Changing an antibody Fv against a DUF2007 domain-containing protein

The target is a DUF2007 domain-containing protein from Candidatus Nealsonbacteria bacterium: MKSKDYILLITISEAEARMIQELLKKQEIPSELHPSPMADVLAGQAVHGNLLYQVRVPKESLEKAKKLLNLNEPSK

The starting heavy chain (HC) and light chain (LC), each numbered sequentially, are: VH: EVQLVQSGAEVKEPGSSVKVSCKASGGYFVVIIISWVRQAPGQGLEWMGVIWAMSGITNYAQKFQGRVTITADESTTTVYMELSSLRSDDTALYYCARLVQYFESEDELNVALAPWGQGTLVTVSS VL: AIRMTQSPSSLSASVGDRVTITCRASQSIGSYLNWYQQKPGKAPKVLIYGASNLLSGVPSRFSGSGSGTDFTLTISRLQPEDFATYYCQQFSSSDYSFGGGTKVEIK

This is the structural model for those sequences.
């Protein structure tokens, strides 16, 4: 099943996650949104009124998606 | 790579406000999350607040609630921090820093601040 | 708000020494703790995230441990470039507070 091969790209608010999906779609990268239980870590006030979502992409697309969105881990 | 460039040093009178800018480059604004951190001369780091730049969602440290406002302008890819009712003990170096996400597993989300802007010295004098 | 207490506030050490810095949270923060290094005139630099995970390019002489309320940063063999101020930061709650810092100086 394709959702089992999808891995986490970013956790972010719903509105931003949907914008990210549109950017990924333009590059023919499929994506899924899953609710995130980790909302408290990123923004306390946002947790109550703004649920966080995981944007997940196929494993083979991860590096392309990270590069597209400039999400590469910062080096020192 | 995201880079953060801040506005220049400012000298302010007590009771006034200061607005410091932080221009983000090298990434999509939709994924930019910015914290503000200050450091008084010879003192430690003090977290002030965070903004999700695209959505405008903010959270402020209790100490600064009511005096700090963090905003974002997508058209210029710039985040702003405004501190009002300035006092002499607000003299500090003010940093913006990007909140980035690290994943050890699908269920573990860690965050850290990297990169940091160069800092903006705000001096409050009488 | 979660209060982060670092100790010691400063220490003097020689090159080659083993240095231990502690950070205590006023309530459990799990492993949601970072360590930063700051050299004079420069912005802080993250060394460790999630209590124990070294960032790429951070020398292996740095290590972090702990969970809950008590955390430790260790430098196993202090080098000349390690004289700096070190900060912990929690991100378990919404205020992401820092510890007071530990200045590591040349003995």
């Amino acid at each position: 099943m394709k959702s089992k091969d999808y891995i986490l790209l970013i956790t972010i608010s719903e509105a931003e996650a949907r914008m990210i999906q549109e950017l990924l779609k333009k590059q023919e990268i499929p994506s899924e949104l899953h609710p995130s239980p980790m909302a408290d870590v990123l923004a306390g006030q946002a947790v109550h009124g703004n649920l966080l979502y995981q944007v997940r992409v196929p494993k083979e697309s991860l590096e392309k998606a990270k590069k597209l969105l400039n999400l590469n881990e910062p080096s020192k | 790579e995201v880079q953060l460039v801040q506005s220049g040093a400012e000298v302010k009178e007590p009771g006034s406000s200061v607005k410091v800018s932080c221009k983000a480059s090298g990434g999509y604004f939709v994924v930019i999350i910015i914290s503000w951190v200050r450091q008084a001369p010879g003192q430690g780091l003090e977290w002030m607040g965070v903004i999700w730049a695209m959505s405008g969602i903010t959270n402020y440290a209790q100490k600064f609630q009511g005096r700090v406002t963090i905003t974002a302008d997508e058209s210029t890819t710039t985040v702003y921090m405004e501190l009002s009712s300035l006092r002499s003990d607000d003299t500090a170096l003010y940093y913006c820093a990007r909140l980035v996400q690290y994943f050890e597993s699908e269920d573990e989300l860690n965050v850290a601040l990297a990169p940091w802007g160069q800092g903006t010295l705000v001096t409050v004098s009488s | 708000a979660i209060r982060m207490t670092q100790s010691p506030s400063s220490l003097s050490a020689s090159v080659g020494d083993r240095v231990t810095i502690t950070c205590r949270a006023s309530q459990s923060i799990g492993s949601y703790l970072n360590w930063y290094q700051q050299k004079p005139g420069k912005a802080p630099k993250v060394l460790i995230y999630g209590a124990s995970n070294l960032l790429s390019g951070v020398p292996s002489r740095f290590s972090g441990s702990g969970s809950g309320t008590d955390f430790t940063l260790t430098i196993s063999r202090l080098q000349p470039e390690d004289f700096a101020t070190y900060y912990c930061q929690q991100f378990s709650s919404s205020d992401y507070s820092f510890g007071g810092g530990t200045k590591v100086e040349i003995k």

All structures and outcomes here are computed, and none comes from an experiment.

The first mutant combines HC I57M, LC S56G and LC Y96I, and what it produces in the model is essentially unaltered binding. HC position 57, in CDR-H2, trades target A46 for H48, while LC G56 only grazes the target. LC I96 gives up the tyrosine's hydrogen bonds to the backbone of target V41 and L42, so these seem either dispensable or compensated. The starting design remains the parent.

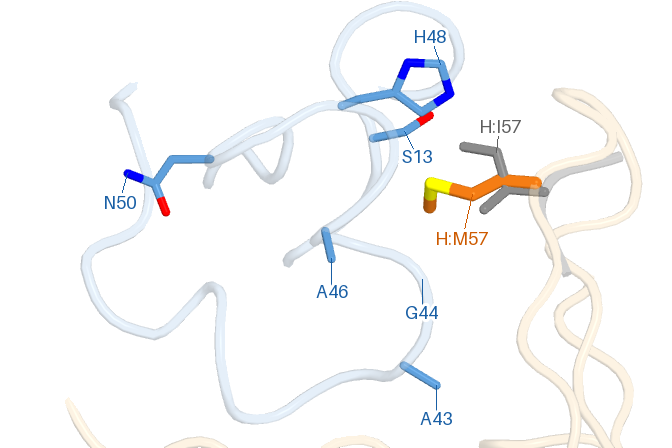
HC I57M near target A46 and H48, with the old side chain gray, the new one orange and target residues blue. Here and below, any dashes link polar atoms that lie close in one sampled model; the text follows the consensus of the predictions, so the two can differ.

Against the parent, the mutant with HC V30M and HC A114F loses on predicted affinity. In the parent, HC V30 of CDR-H1 rests against target helix residues E16, M19 and I20, and HC A114 against target P74. Both replacements are larger and may crowd these spots, but the mutant cannot be placed reliably enough to tell.

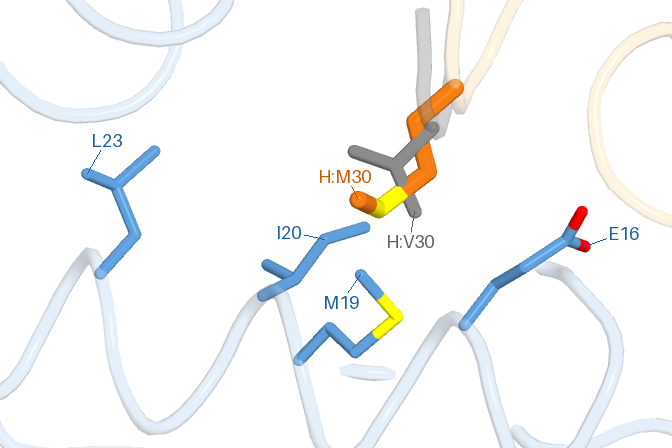
HC V30M with target E16, M19, I20 and L23.

If HC I57P, LC F91W and LC Y96N are applied, binding is expected to stay flat. HC P57 meets target H48, and LC W91 keeps an aromatic ring on target V41. LC N96 loses the tyrosine's hydrogen bonds, but a new backbone bond between LC S93 and target G44 may offset that. The parent stays.

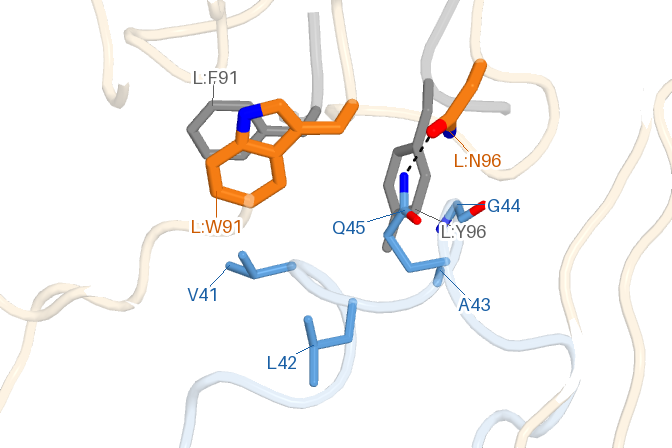
LC Y96N and F91W beside target V41 through Q45.

The prediction is that HC V30Y, HC L99M and LC Y96K together weaken binding. The mutant's position on the target is uncertain. A bulky ring may not fit where HC V30 meets the helix, and lysine brings a charge toward greasy target V41 and L42, but neither can be singled out.

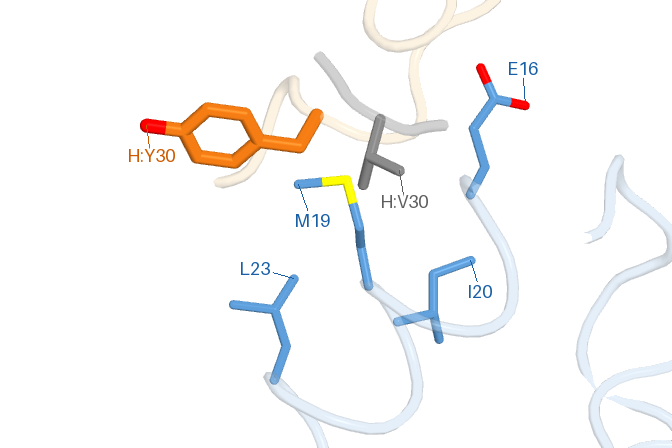
HC V30Y with target E16, M19, I20 and L23.

With HC V30N and LC S56R, engagement with the target likely fades. Again no dependable arrangement emerges. Asparagine is close to valine in size but polar, so HC position 30 may need hydrophobic character as well as compactness. LC S56 has no lasting target contact to lose, though arginine could cause trouble of its own.

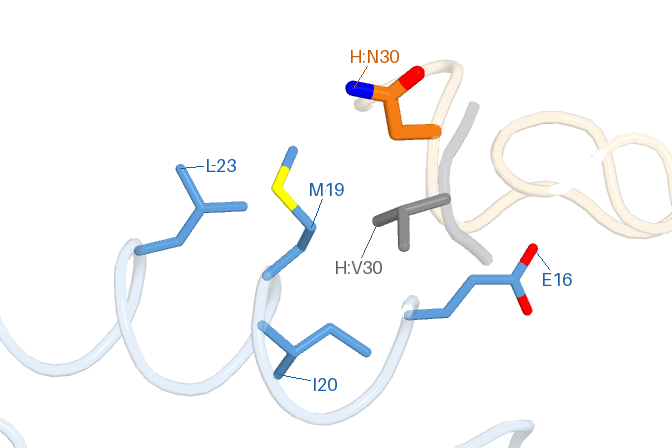
HC V30N with target E16, M19, I20 and L23.

What HC W52F and HC V100Y produce is tighter predicted binding. In CDR-H3, valine 100 reaches only target P74, whereas tyrosine lies along target L71 through P74 and hydrogen-bonds to the backbone of L71 and E73. A long ring with a polar tip suits such a loop, which offers both surface and free backbone groups. The smaller HC F52 retains target I12, E16 and L42 and swaps A43 for L52. This mutant becomes the parent.

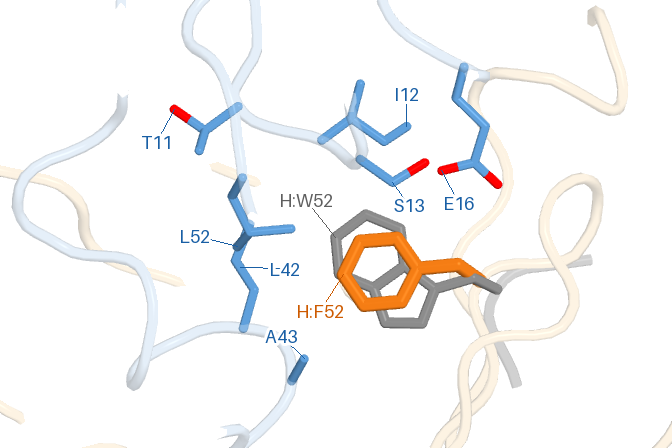
HC W52F among target I12, E16, L42, A43 and L52.

Against this parent, the mutant with HC Y28H and HC L99I wins on modelled affinity. Histidine covers target L23 and L69 as tyrosine does, so a smaller ring appears sufficient. HC I99 settles against target L42, which leucine only brushes, and that closer hydrophobic fit may account for the gain. Both changes are carried forward.

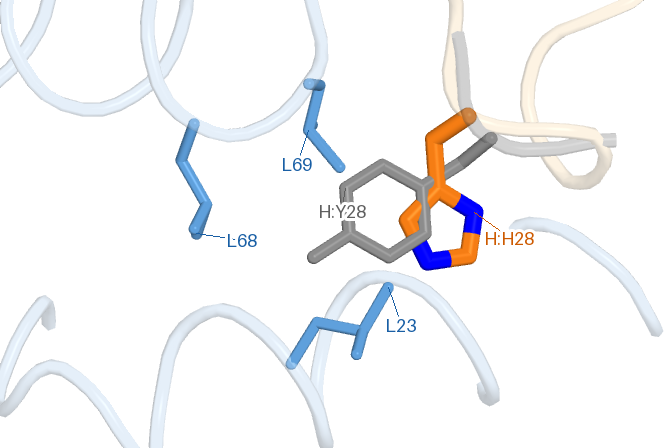
HC Y28H beside target L23, L68 and L69.

If HC A53L, F103V and L109I are applied, predicted binding goes up. HC L53 has no persistent target contact. In CDR-H3, V103 keeps target L8 but releases L9 and I10, and I109 keeps target V41 but releases T11 and L42. Elsewhere, HC E1 gains a hydrogen bond to target S75 and HC M54 meets target A15. The local contacts do not explain the gain, but this mutant is the new parent.

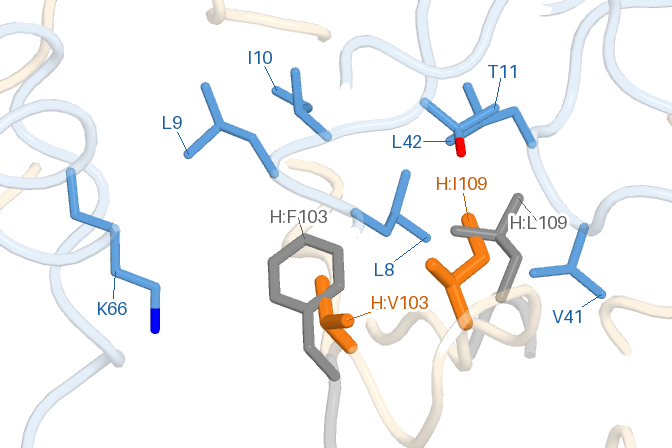
HC L109I and F103V with target L8 through T11, V41 and L42.

The model suggests that HC V30R with HC Q101H weakens binding greatly, and it finds no trustworthy placement. Arginine puts a long, charged chain where valine meets target M19 and I20, and nearby target E16 apparently offers no rescue. Histidine may also fail to reproduce the hydrogen bond from HC Q101 to the backbone of target T11.

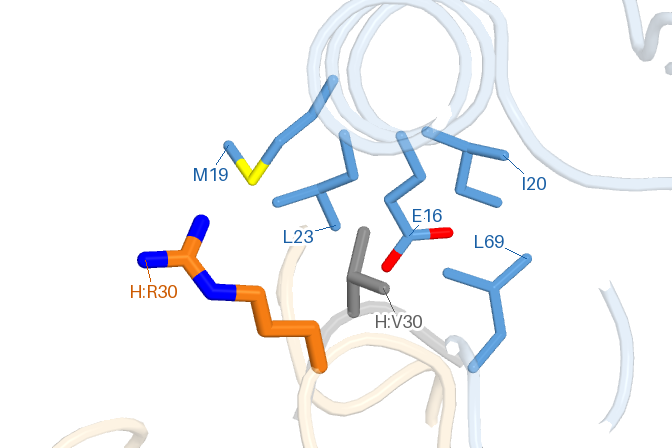
HC V30R with target E16, M19, I20, L23 and L69.

With HC G26P and HC V111I, engagement likely fades sharply. HC position 26 skims target N70 either way, but proline restricts a backbone that glycine leaves flexible. HC I111 shifts from target V41 to L42, and the recently gained contacts with target S75 and A15 disappear. Either loop strain or crowding could be responsible.

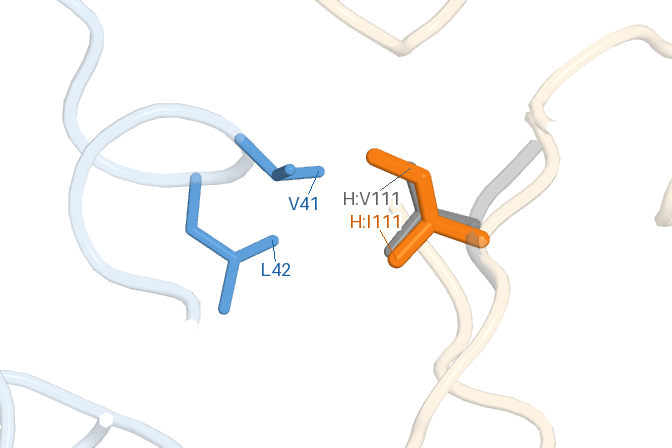
HC V111I beside target V41 and L42.

What HC I109L and LC S92Y produce is little change in predicted binding. Leucine adds target T11, M38 and L42 to its contact with V41, while LC Y92 only grazes target D40 and V41. Meanwhile, HC E106 and D107 lose their bonds to target R56, which may cancel the extra packing. The parent is retained.

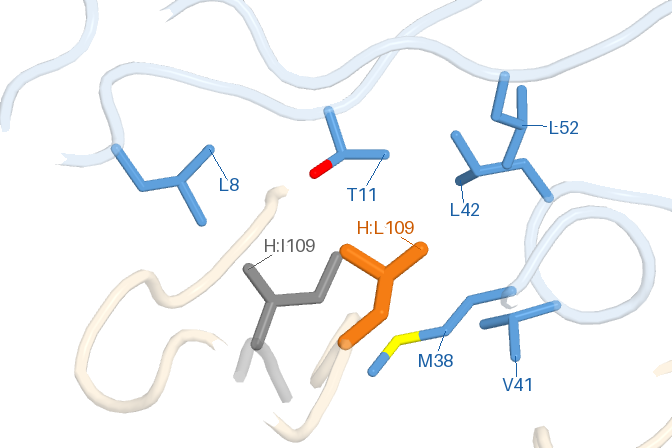
HC I109L with target T11, M38, V41 and L42.

Against the parent, the mutant with HC F52K and HC D107Q loses on computed affinity. Lysine forms a salt bridge with target E16 but abandons the ring's contacts with target I12, S13 and L42. Neutral glutamine forfeits the salt bridge to target R56, and CDR-H1 loses hold of target I10, I12 and I20. The new charge pair seems a poor exchange for all this.

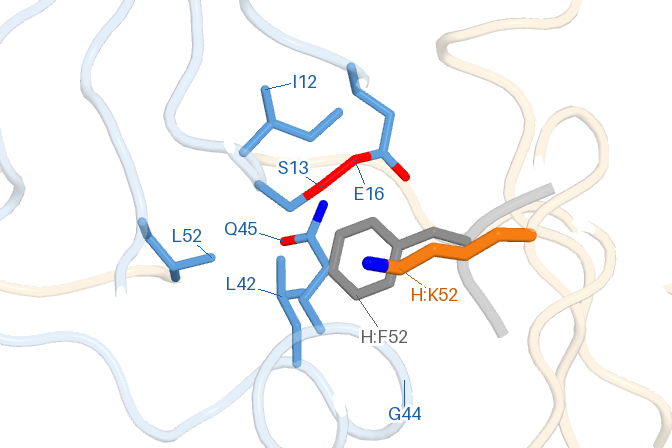
HC F52K among target I12, S13, E16 and L42.

If HC V111N and LC Y96K are applied, binding is expected to go down. Asparagine leaves target V41 for L42. Lysine keeps a hydrogen bond to the backbone of target V41 but loses the tyrosine's bond to A43 and its cover over L42 and A43. Both changes bring more polar groups to a hydrophobic loop, a plausible cause.

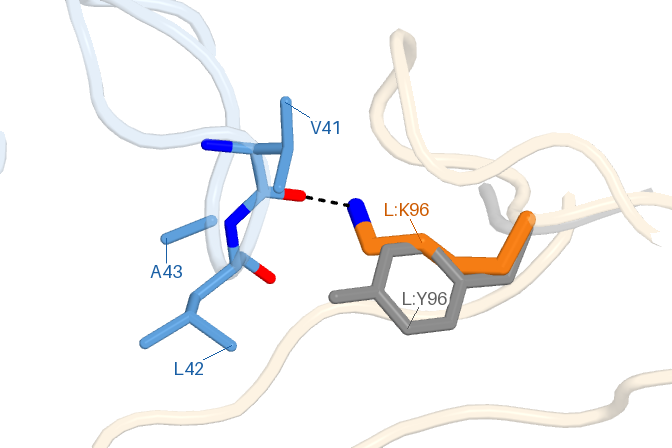
LC Y96K beside target V41, L42 and A43.

The prediction is that HC E108Y, LC S92Y and LC S93V leave binding about unchanged. HC Y108 lies against target M38, whereas glutamate only brushes target L8, and the new LC side chains make glancing contact around target D40. These additions seem too peripheral to matter, and the parent stays.

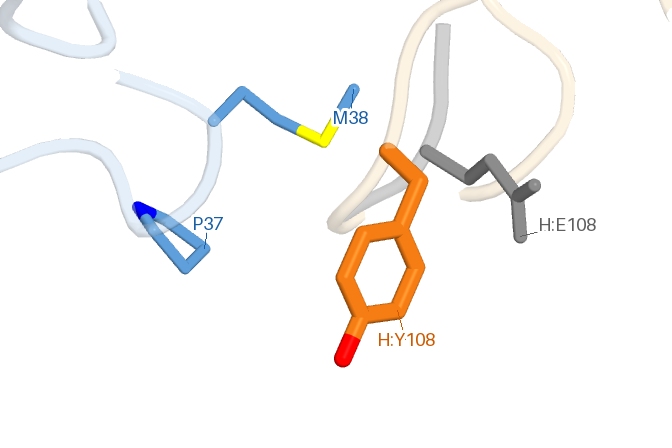
HC E108Y near target P37 and M38.

With HC F52W, Y100V and V103F, all returns to starting residues, engagement likely fades steeply. HC W52 and F103 touch more of the target than the residues they replace, but HC V100 loses target N72 through P74, including the backbone hydrogen bond. HC E1 also releases target S75. This points to HC Y100 as an anchor, although it is never changed alone.

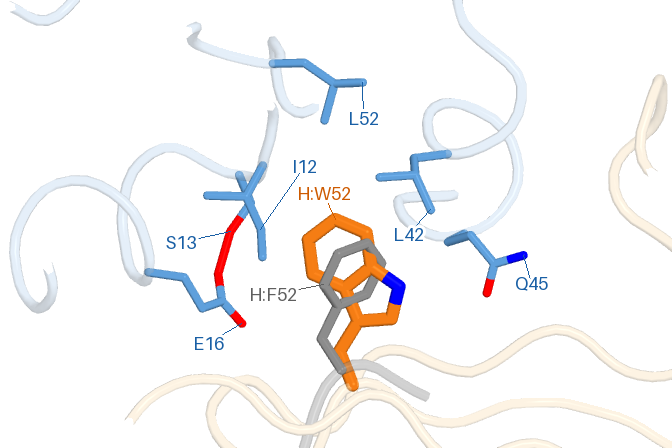
HC F52W among target I12, S13, E16, L42 and Q45.

The best design carries HC Y28H, W52F, A53L, L99I, V100Y, F103V and L109I with the original LC. It is predicted to bind far better than the starting design, with moderate confidence in the interface. Its sequence is: VH: EVQLVQSGAEVKEPGSSVKVSCKASGGHFVVIIISWVRQAPGQGLEWMGVIFLMSGITNYAQKFQGRVTITADESTTTVYMELSSLRSDDTALYYCARIYQYVESEDEINVALAPWGQGTLVTVSS VL: AIRMTQSPSSLSASVGDRVTITCRASQSIGSYLNWYQQKPGKAPKVLIYGASNLLSGVPSRFSGSGSGTDFTLTISRLQPEDFATYYCQQFSSSDYSFGGGTKVEIK

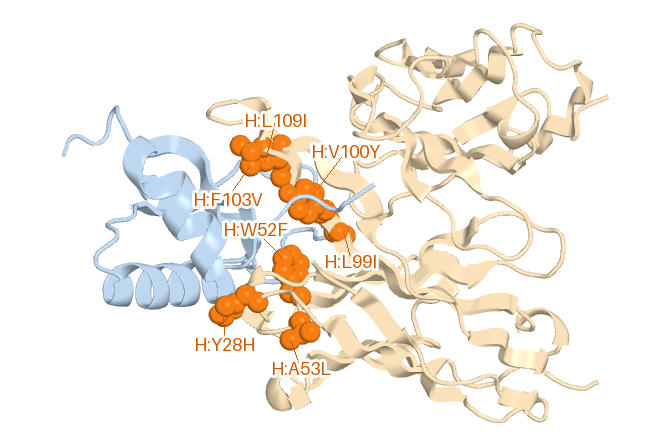
The final complex, with the target pale blue, the binder pale orange and side chains that differ from the start as orange spheres.

The predictions favor a largely hydrophobic grip on this target. Its helical face at E16, M19 and I20 suits a compact valine at HC 30, with a ring at HC 28 over target L23 and L69. Target I12 and L42 suit phenylalanine at HC 52, and the target loop at V41 through A43 suits aliphatic side chains at HC 99, 109 and 111, alongside the LC aromatics.

The favored polar contacts are tyrosine at HC 100 along target N72 through P74, glutamine at HC 101 to the backbone of target T11, and aspartate at HC 107 against target R56. Since changes always come in groups, each preference is an inference. The predictions argue against larger or polar residues at HC 30 and 111, lysine at HC 52 or LC 96, and possibly proline at HC 26. They give little reward for extra contacts at the rim.